# Reshaping a nanobody against the Tn916 excisionase

The starting design was a nanobody of 120 residues that set all three CDR loops against the excisionase of the bacterial transposon Tn916.

Target sequence: MMQEKNIPFWEKYTLTVSEACAYFHIGDKKFRQILEDYPDADFLLMNGKRIMIKRKRFEQFLDRAEMI

Starting nanobody: QGQLVESGGGLVQPGGSLRLSCADAGDLIGLYPMAWYRQAPGKERELVARILRSGGTIYADFVKGRFTISRDNAKSTLYLQMNSLKPEDTAMYYCARHQVEYDGTLNFYWGQGTRVTVSA

Modelled complex:
Amino acid sequence: MMQEKNIPFWEKYTLTVSEACAYFHIGDKKFRQILEDYPDADFLLMNGKRIMIKRKRFEQFLDRAEMI
Amino acid sequence: QGQLVESGGGLVQPGGSLRLSCADAGDLIGLYPMAWYRQAPGKERELVARILRSGGTIYADFVKGRFTISRDNAKSTLYLQMNSLKPEDTAMYYCARHQVEYDGTLNFYWGQGTRVTVSA
Repeated sequence: MMQEKNIPFWEKYTLTVSEACAYFHIGDKKFRQILEDYPDADFLLMNGKRIMIKRKRFEQFLDRAEMI
Repeated sequence: QGQLVESGGGLVQPGGSLRLSCADAGDLIGLYPMAWYRQAPGKERELVARILRSGGTIYADFVKGRFTISRDNAKSTLYLQMNSLKPEDTAMYYCARHQVEYDGTLNFYWGQGTRVTVSA
């Protein structure tokens, strides 16, 4: 059975903002504020104007953060 | 509408100081992170300093403690205090606000810029 459309979040290289909110347990408003505060961060990938999140890079960001 | 207008640029000798101001008629400076960018002739626009929603600050490596970003939310004004200016600081300086929309898109709002020239 092929399940290419149902890749679990922990296996995705990039996440949409909605997927990242769900995966990291961060509310949409708070997550968008983080993205606004760090527009140059290595966990961002711009798809045109749309933001994608490099999952492992954001995990590293959270590992170092004490507050968000 | 959130119009950003920079001022305070000019001609200054090396070692001198300038204070740039960015007024926001839309009164959005306290609601979003704000930044100063610069663009020298023939170069790409680059970040100089950012002030976060929390008040925390981030500076480009070339600043090396010479510049200070700040804001006064009551006056809806962003500042860049520039000290110990060098000829390589010569550039057009831009104020910027950016916002991530509910659909995950990133929008930037720029001022028209103010020119800084540092020459012997």

All structures and binding effects described here were predicted by computation, and none was measured in a laboratory. Residues are numbered sequentially along each chain, without an antibody numbering scheme.

CDR1 and CDR2 met an acidic stretch where a target helix ran into a loop. Binder Y32 and P33 rested against target E36, while binder R53 and R50 formed salt bridges with target E36 and D40, respectively. CDR3 laid V100 against the same helix, then ran alongside target K49 to I51, pairing backbone with backbone through G104 and L106.

Each mutant was made from, and compared with, the best design so far, called the parent sequence.

## CDR3 between the target's helix and strand

The first mutant carried V100I, and predicted affinity fell. Valine had nestled among target R32, L35, E36 and I51, with its backbone hydrogen-bonded to E36. With isoleucine, the nanobody could not be placed reliably. One extra carbon may have been more than the site could hold.

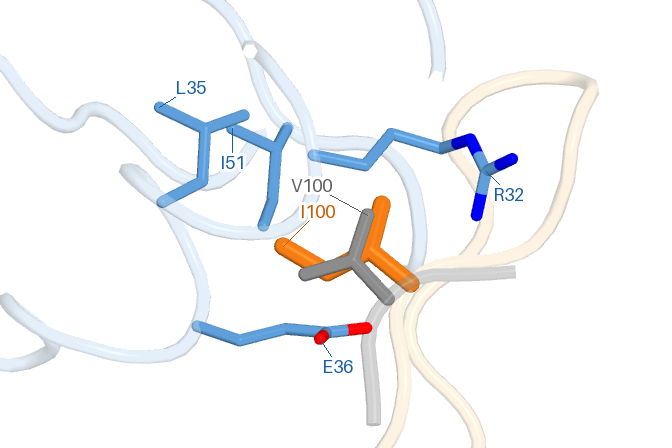
V100I beside target R32, L35, E36 and I51, with the old side chain in gray, the new one in orange and target residues in blue. In every panel, a dashed line is a polar contact in that particular model; the discussion ignores those that don't recur across predictions.

V100L was also expected to be a weaker binder. Leucine is as hydrophobic as isoleucine but branches farther from the backbone, and it too left the binding mode uncertain. Together, the two results suggested that size mattered more than branching here, and valine stayed.

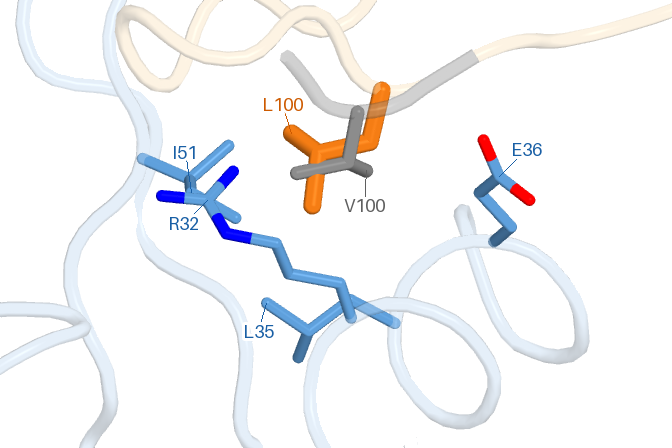
V100L with target R32, L35, E36 and I51.

## The acidic end of the helix

With L52Q/N107L, predicted affinity rose. Leucine 52 had only leaned on target D37, whereas glutamine kept that contact and added a hydrogen bond to the D37 backbone. Binder N107 had grazed target K49, but L107 had no steady partner, and binder T105 also stopped packing against K49. An amide plausibly suited the polar helix end better than a hydrocarbon, although neither replacement was tested alone. This mutant became the parent sequence.

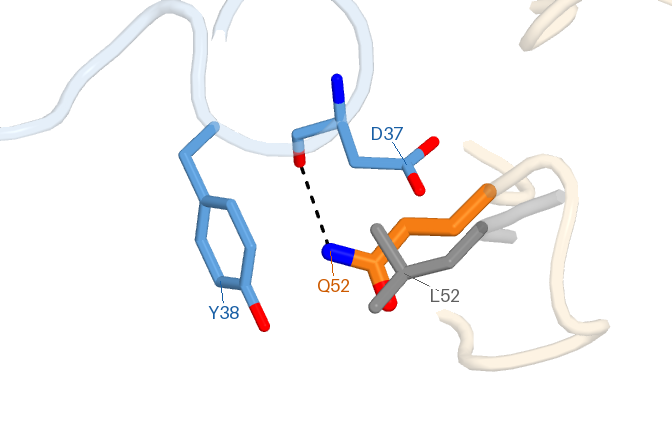
L52Q with target D37 and Y38.

P33H/H98N/Q99H/D103Y lowered predicted affinity and was set aside. The new H33 and H99 hydrogen-bonded to target D37 and E36, respectively, and N98 preserved a bond to the E36 backbone. However, Y103 gave up the aspartate's salt bridge with target R50, while binder Y32 and R53 lost contacts along the helix. These losses may have outweighed the added hydrogen bonds.

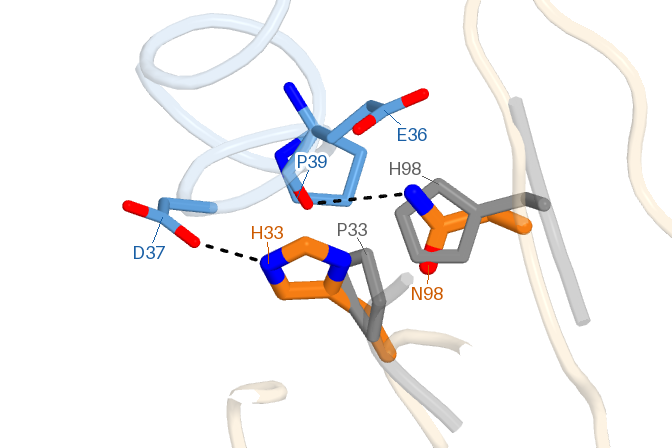
P33H and H98N with target E36, D37 and P39.

The Q52Y/R53G mutant was expected to be a far weaker binder. In the parent sequence, Q52 bonded to the backbone of target D37, and R53 paired its charge with target E36 and D37. The mutant had no dependable pose. Adding a bulky ring while removing a positive side chain may have unsettled CDR2, so the parent sequence stood.

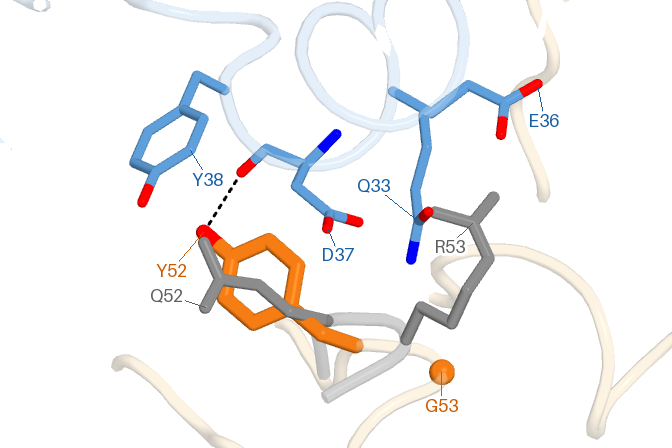
Q52Y and R53G with target Q33, E36, D37 and Y38.

## Along the CDR3 loop

On its own, Q99H left predicted affinity about the same and was not kept. Glutamine and histidine both merely brushed target E36. The hydrogen bond that H99 had made in the earlier combination did not recur, so it probably depended on the accompanying replacements.

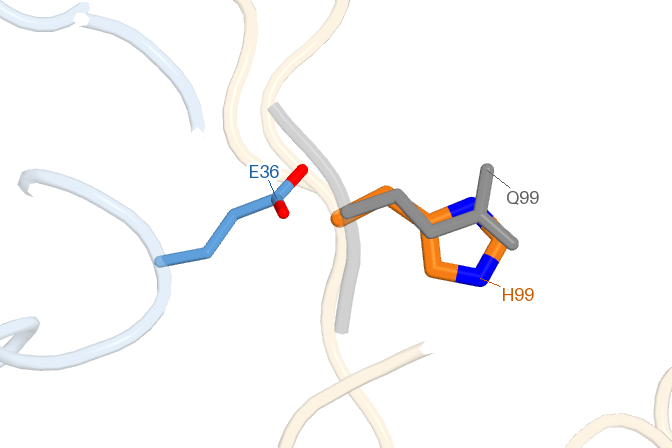
Q99H with target E36.

Y102W likewise made little difference to predicted affinity. Tyrosine had rested against target R32, while tryptophan only skimmed target D28 and R32. The larger ring apparently found no hollow to fill, and the parent sequence kept tyrosine.

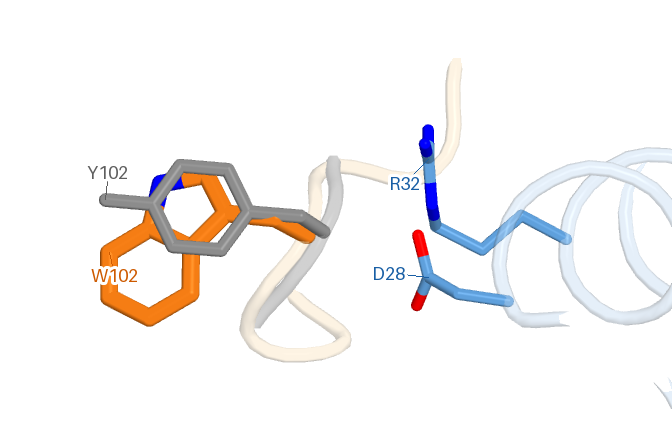
Y102W with target D28 and R32.

Predicted affinity fell with G104A. Alanine retained the backbone hydrogen bond to target I51 and reached target V17, and binder T105 regained its contact with target K49, so the contacts did not explain the decline. Glycine, which stayed, may have allowed a loop shape that a methyl group strained.

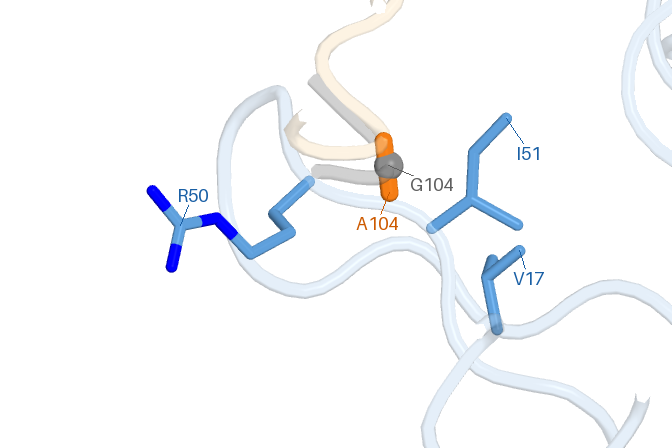
G104A with target V17, R50 and I51.

H98V was expected to give a stronger binder. Histidine had lain against target E36 and hydrogen-bonded to its backbone. Valine gave up that bond but packed against both E36 and target P39, and binder L106 now reached P39 too. A compact nonpolar side chain seemingly helped CDR3 close around the proline ring. V98 entered the parent sequence.

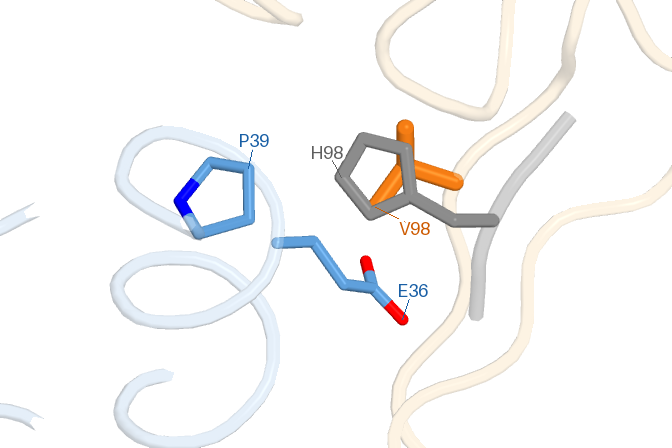
H98V with target E36 and P39.

## The acidic and basic patches

Predicted affinity dropped steeply with R50L/S54H/V98H/D103Y, which was discarded. Binder L50 still touched target P39 but could not replace arginine's salt bridge to target D40. Binder Y103 exchanged a salt bridge to target R50 for a backbone hydrogen bond, H54 found no stable partner, and L106 left P39. Losing two charge pairs probably added to the cost of undoing H98V.

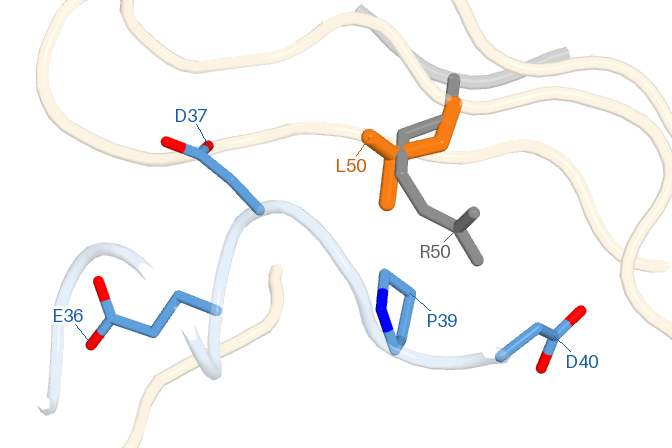
Binder R50L with target E36, D37, P39 and D40.

T105D left predicted affinity essentially level. Threonine had made only glancing contact with target K49 and R50, whereas aspartate packed against the first and formed a salt bridge with the second. Binder D103 already paired with that arginine, so another acid may have added little beyond the cost of shedding its water. The parent sequence was unchanged.

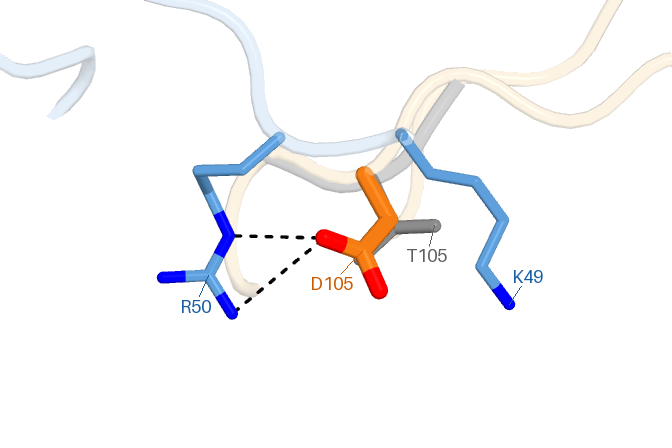
T105D with target K49 and R50.

Q52L/R53N/G56S/V98Y was expected to bind far more weakly and was dropped. Binder L52 touched target D37 and Y38 but lost glutamine's hydrogen bond. N53 bonded to target Q33, E36 and D37 without arginine's salt bridge, and position 56 stayed out of contact. Y98 met target P39, while binder L106 lost its hold there. Removing Q52 and V98, both from earlier gains, was a plausible cause, though no replacement was isolated.

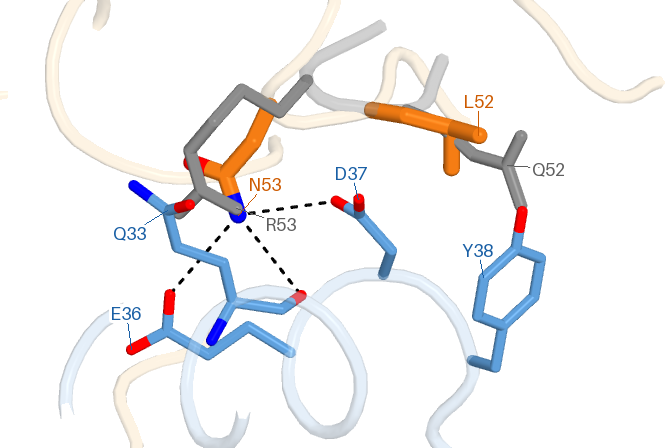
R53N and Q52L with target Q33, E36, D37 and Y38.

R53W/E101S/Y102S/T105D raised predicted affinity and became the parent sequence. Tryptophan gave up the salt bridge to target E36 but spread across target Q33, E36 and D37, hydrogen-bonding to E36. Both serines remained at the fringe of target R32, and D105 again paired with target R50. Binder framework residue Y37 gained a hydrogen bond to target D40, while CDR1 lost some packing. T105D alone had been neutral, so the gain presumably came from the other replacements or from the combination.

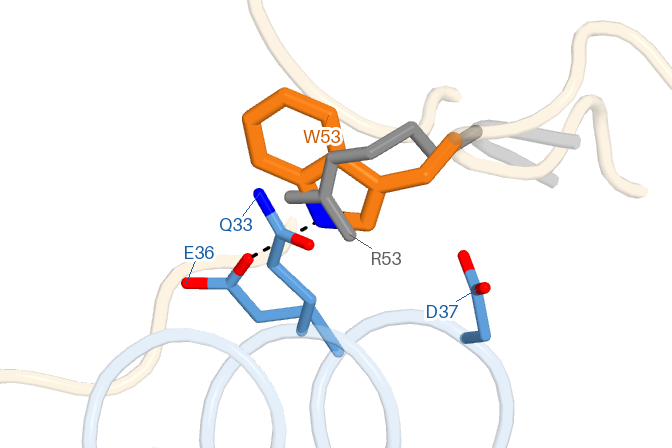
R53W with target Q33, E36 and D37.

## The nonpolar surface beside the target's strands

R50F/S101G/D105A/L106V caused a large fall in predicted affinity and was not retained. Binder F50 lost the salt bridge to target D40, which binder Y37 also released, and A105 lost the one to target R50. The shorter V106 still touched target M46 and I51 but no longer reached P39, while G101 stayed peripheral. Charge pairing and nonpolar packing had both suffered, and their shares could not be separated.

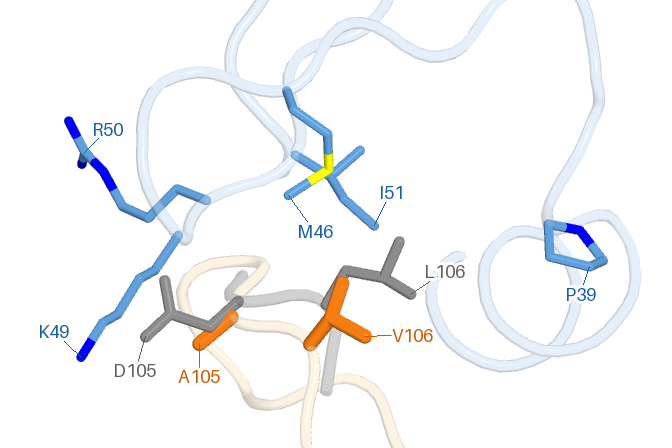
L106V and D105A with target P39, M46, K49, R50 and I51.

A far weaker binder was also predicted for V100I/S101K/D105S/L106Y, and it went no further. No trustworthy pose emerged, as with V100I alone. In addition, serine removed the charge that had paired with target R50, and tyrosine may have been too large for leucine's place among target P39, M46 and I51.

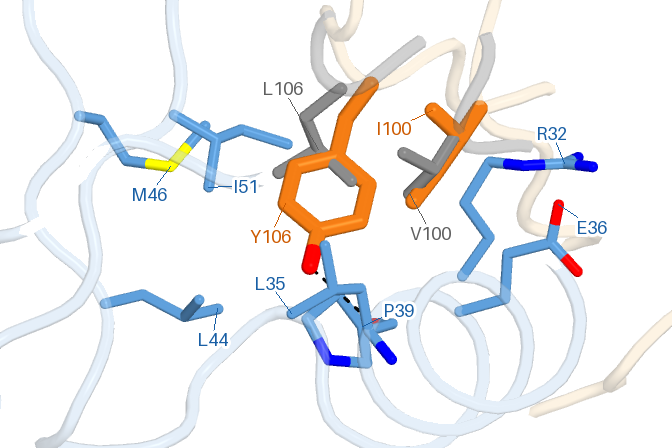
L106Y and V100I with target R32, L35, E36, P39, L44, M46 and I51.

## CDR2 and CDR3 around the helix

With W53S, predicted affinity held about steady, and the parent sequence kept tryptophan. Serine lost the ring's broad packing but hydrogen-bonded to target D37 through both side chain and backbone. Binder Y32 and P33 regained contacts with target E36 and D37, while binder Y37 left target D40. The interface appeared able to compensate, so the large ring was not essential.

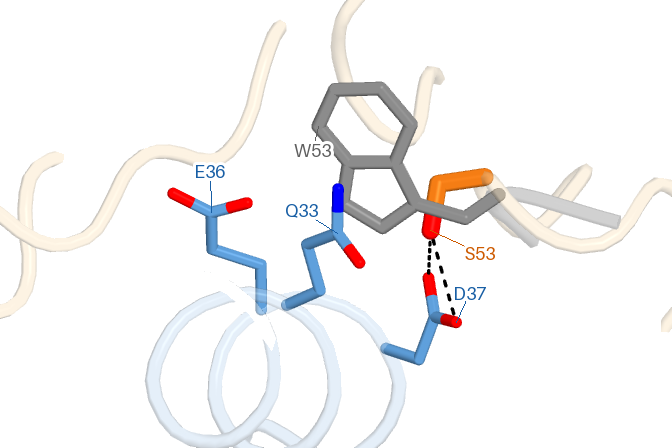
W53S with target Q33, E36 and D37.

Predicted affinity fell sharply with Q52R/G104E/L106D/F108N, and the mutant was discarded. Its placement was too uncertain to assign contacts. In the parent sequence, Q52 had bonded to target D37, and L106 and F108 had both covered target P39. Polar side chains probably suited that nonpolar surface poorly, and glutamate occupied position 104, where even alanine had been unfavorable.

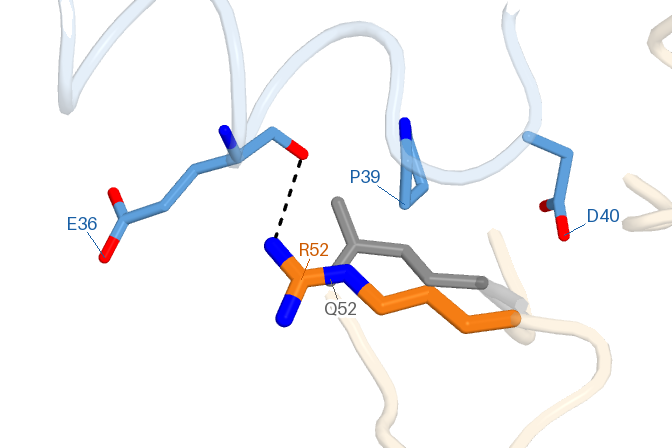
Q52R with target E36, P39 and D40, the old binder laid onto the new pose.

W53K/V100E/L106G/L107T was expected to be a much weaker binder and was not adopted. Again, no reliable complex was obtained. Binder V100 and L106 had both pressed against target I51. Glutamate would bring a negative charge beside target L35 and E36, and glycine would leave leucine's space empty. These seemed likelier causes than the replacements at the more tolerant position 53 or the peripheral 107.

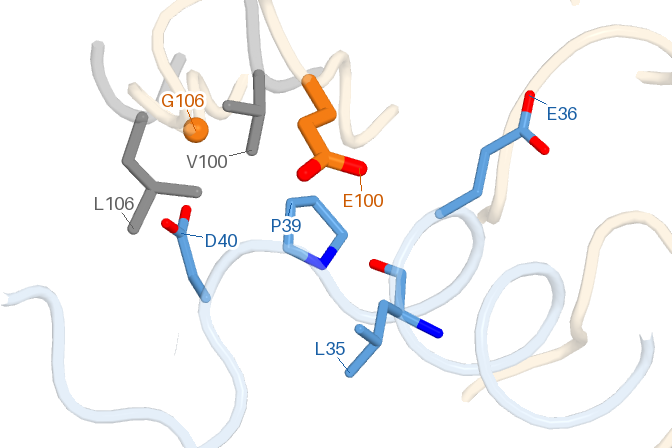
V100E and L106G with target L35, E36, P39 and D40, the old binder laid onto the new pose.

## The whole interface

The best design overall carried L52Q/R53W/H98V/E101S/Y102S/T105D/N107L. It was expected to be a far stronger binder than the starting nanobody, and its interface was predicted with confidence.

Final nanobody: QGQLVESGGGLVQPGGSLRLSCADAGDLIGLYPMAWYRQAPGKERELVARIQWSGGTIYADFVKGRFTISRDNAKSTLYLQMNSLKPEDTAMYYCARVQVSSDGDLLFYWGQGTRVTVSA

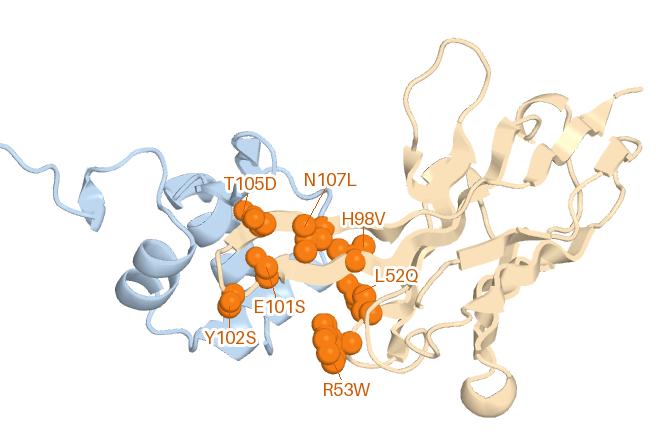
The final complex, with the target in pale blue, the binder in pale orange and side chains that differ from the start as orange spheres.

The predictions favored a closely fitted, nonpolar CDR3: valine at 100 between the target's helix and I51, valine at 98 against target P39, and leucine at 106 spanning target P39, M46 and I51, with F108 alongside. Glycine was preferred at 104, where the two backbones paired.

Around this core, they favored polar partners for the target's charged patches: binder R50 for target D40, Q52 for the backbone of target D37, and aspartate at 103 or 105 for target R50. The support for these came from combined replacements and was less direct. Binder position 53 accepted either tryptophan or serine, and single replacements at 99 and 102 changed little.

The changes to avoid, by these predictions, were enlarging binder positions 100 or 104, shortening L106 or making it polar, and stripping away the salt bridges. An added contact alone was no assurance of higher predicted affinity.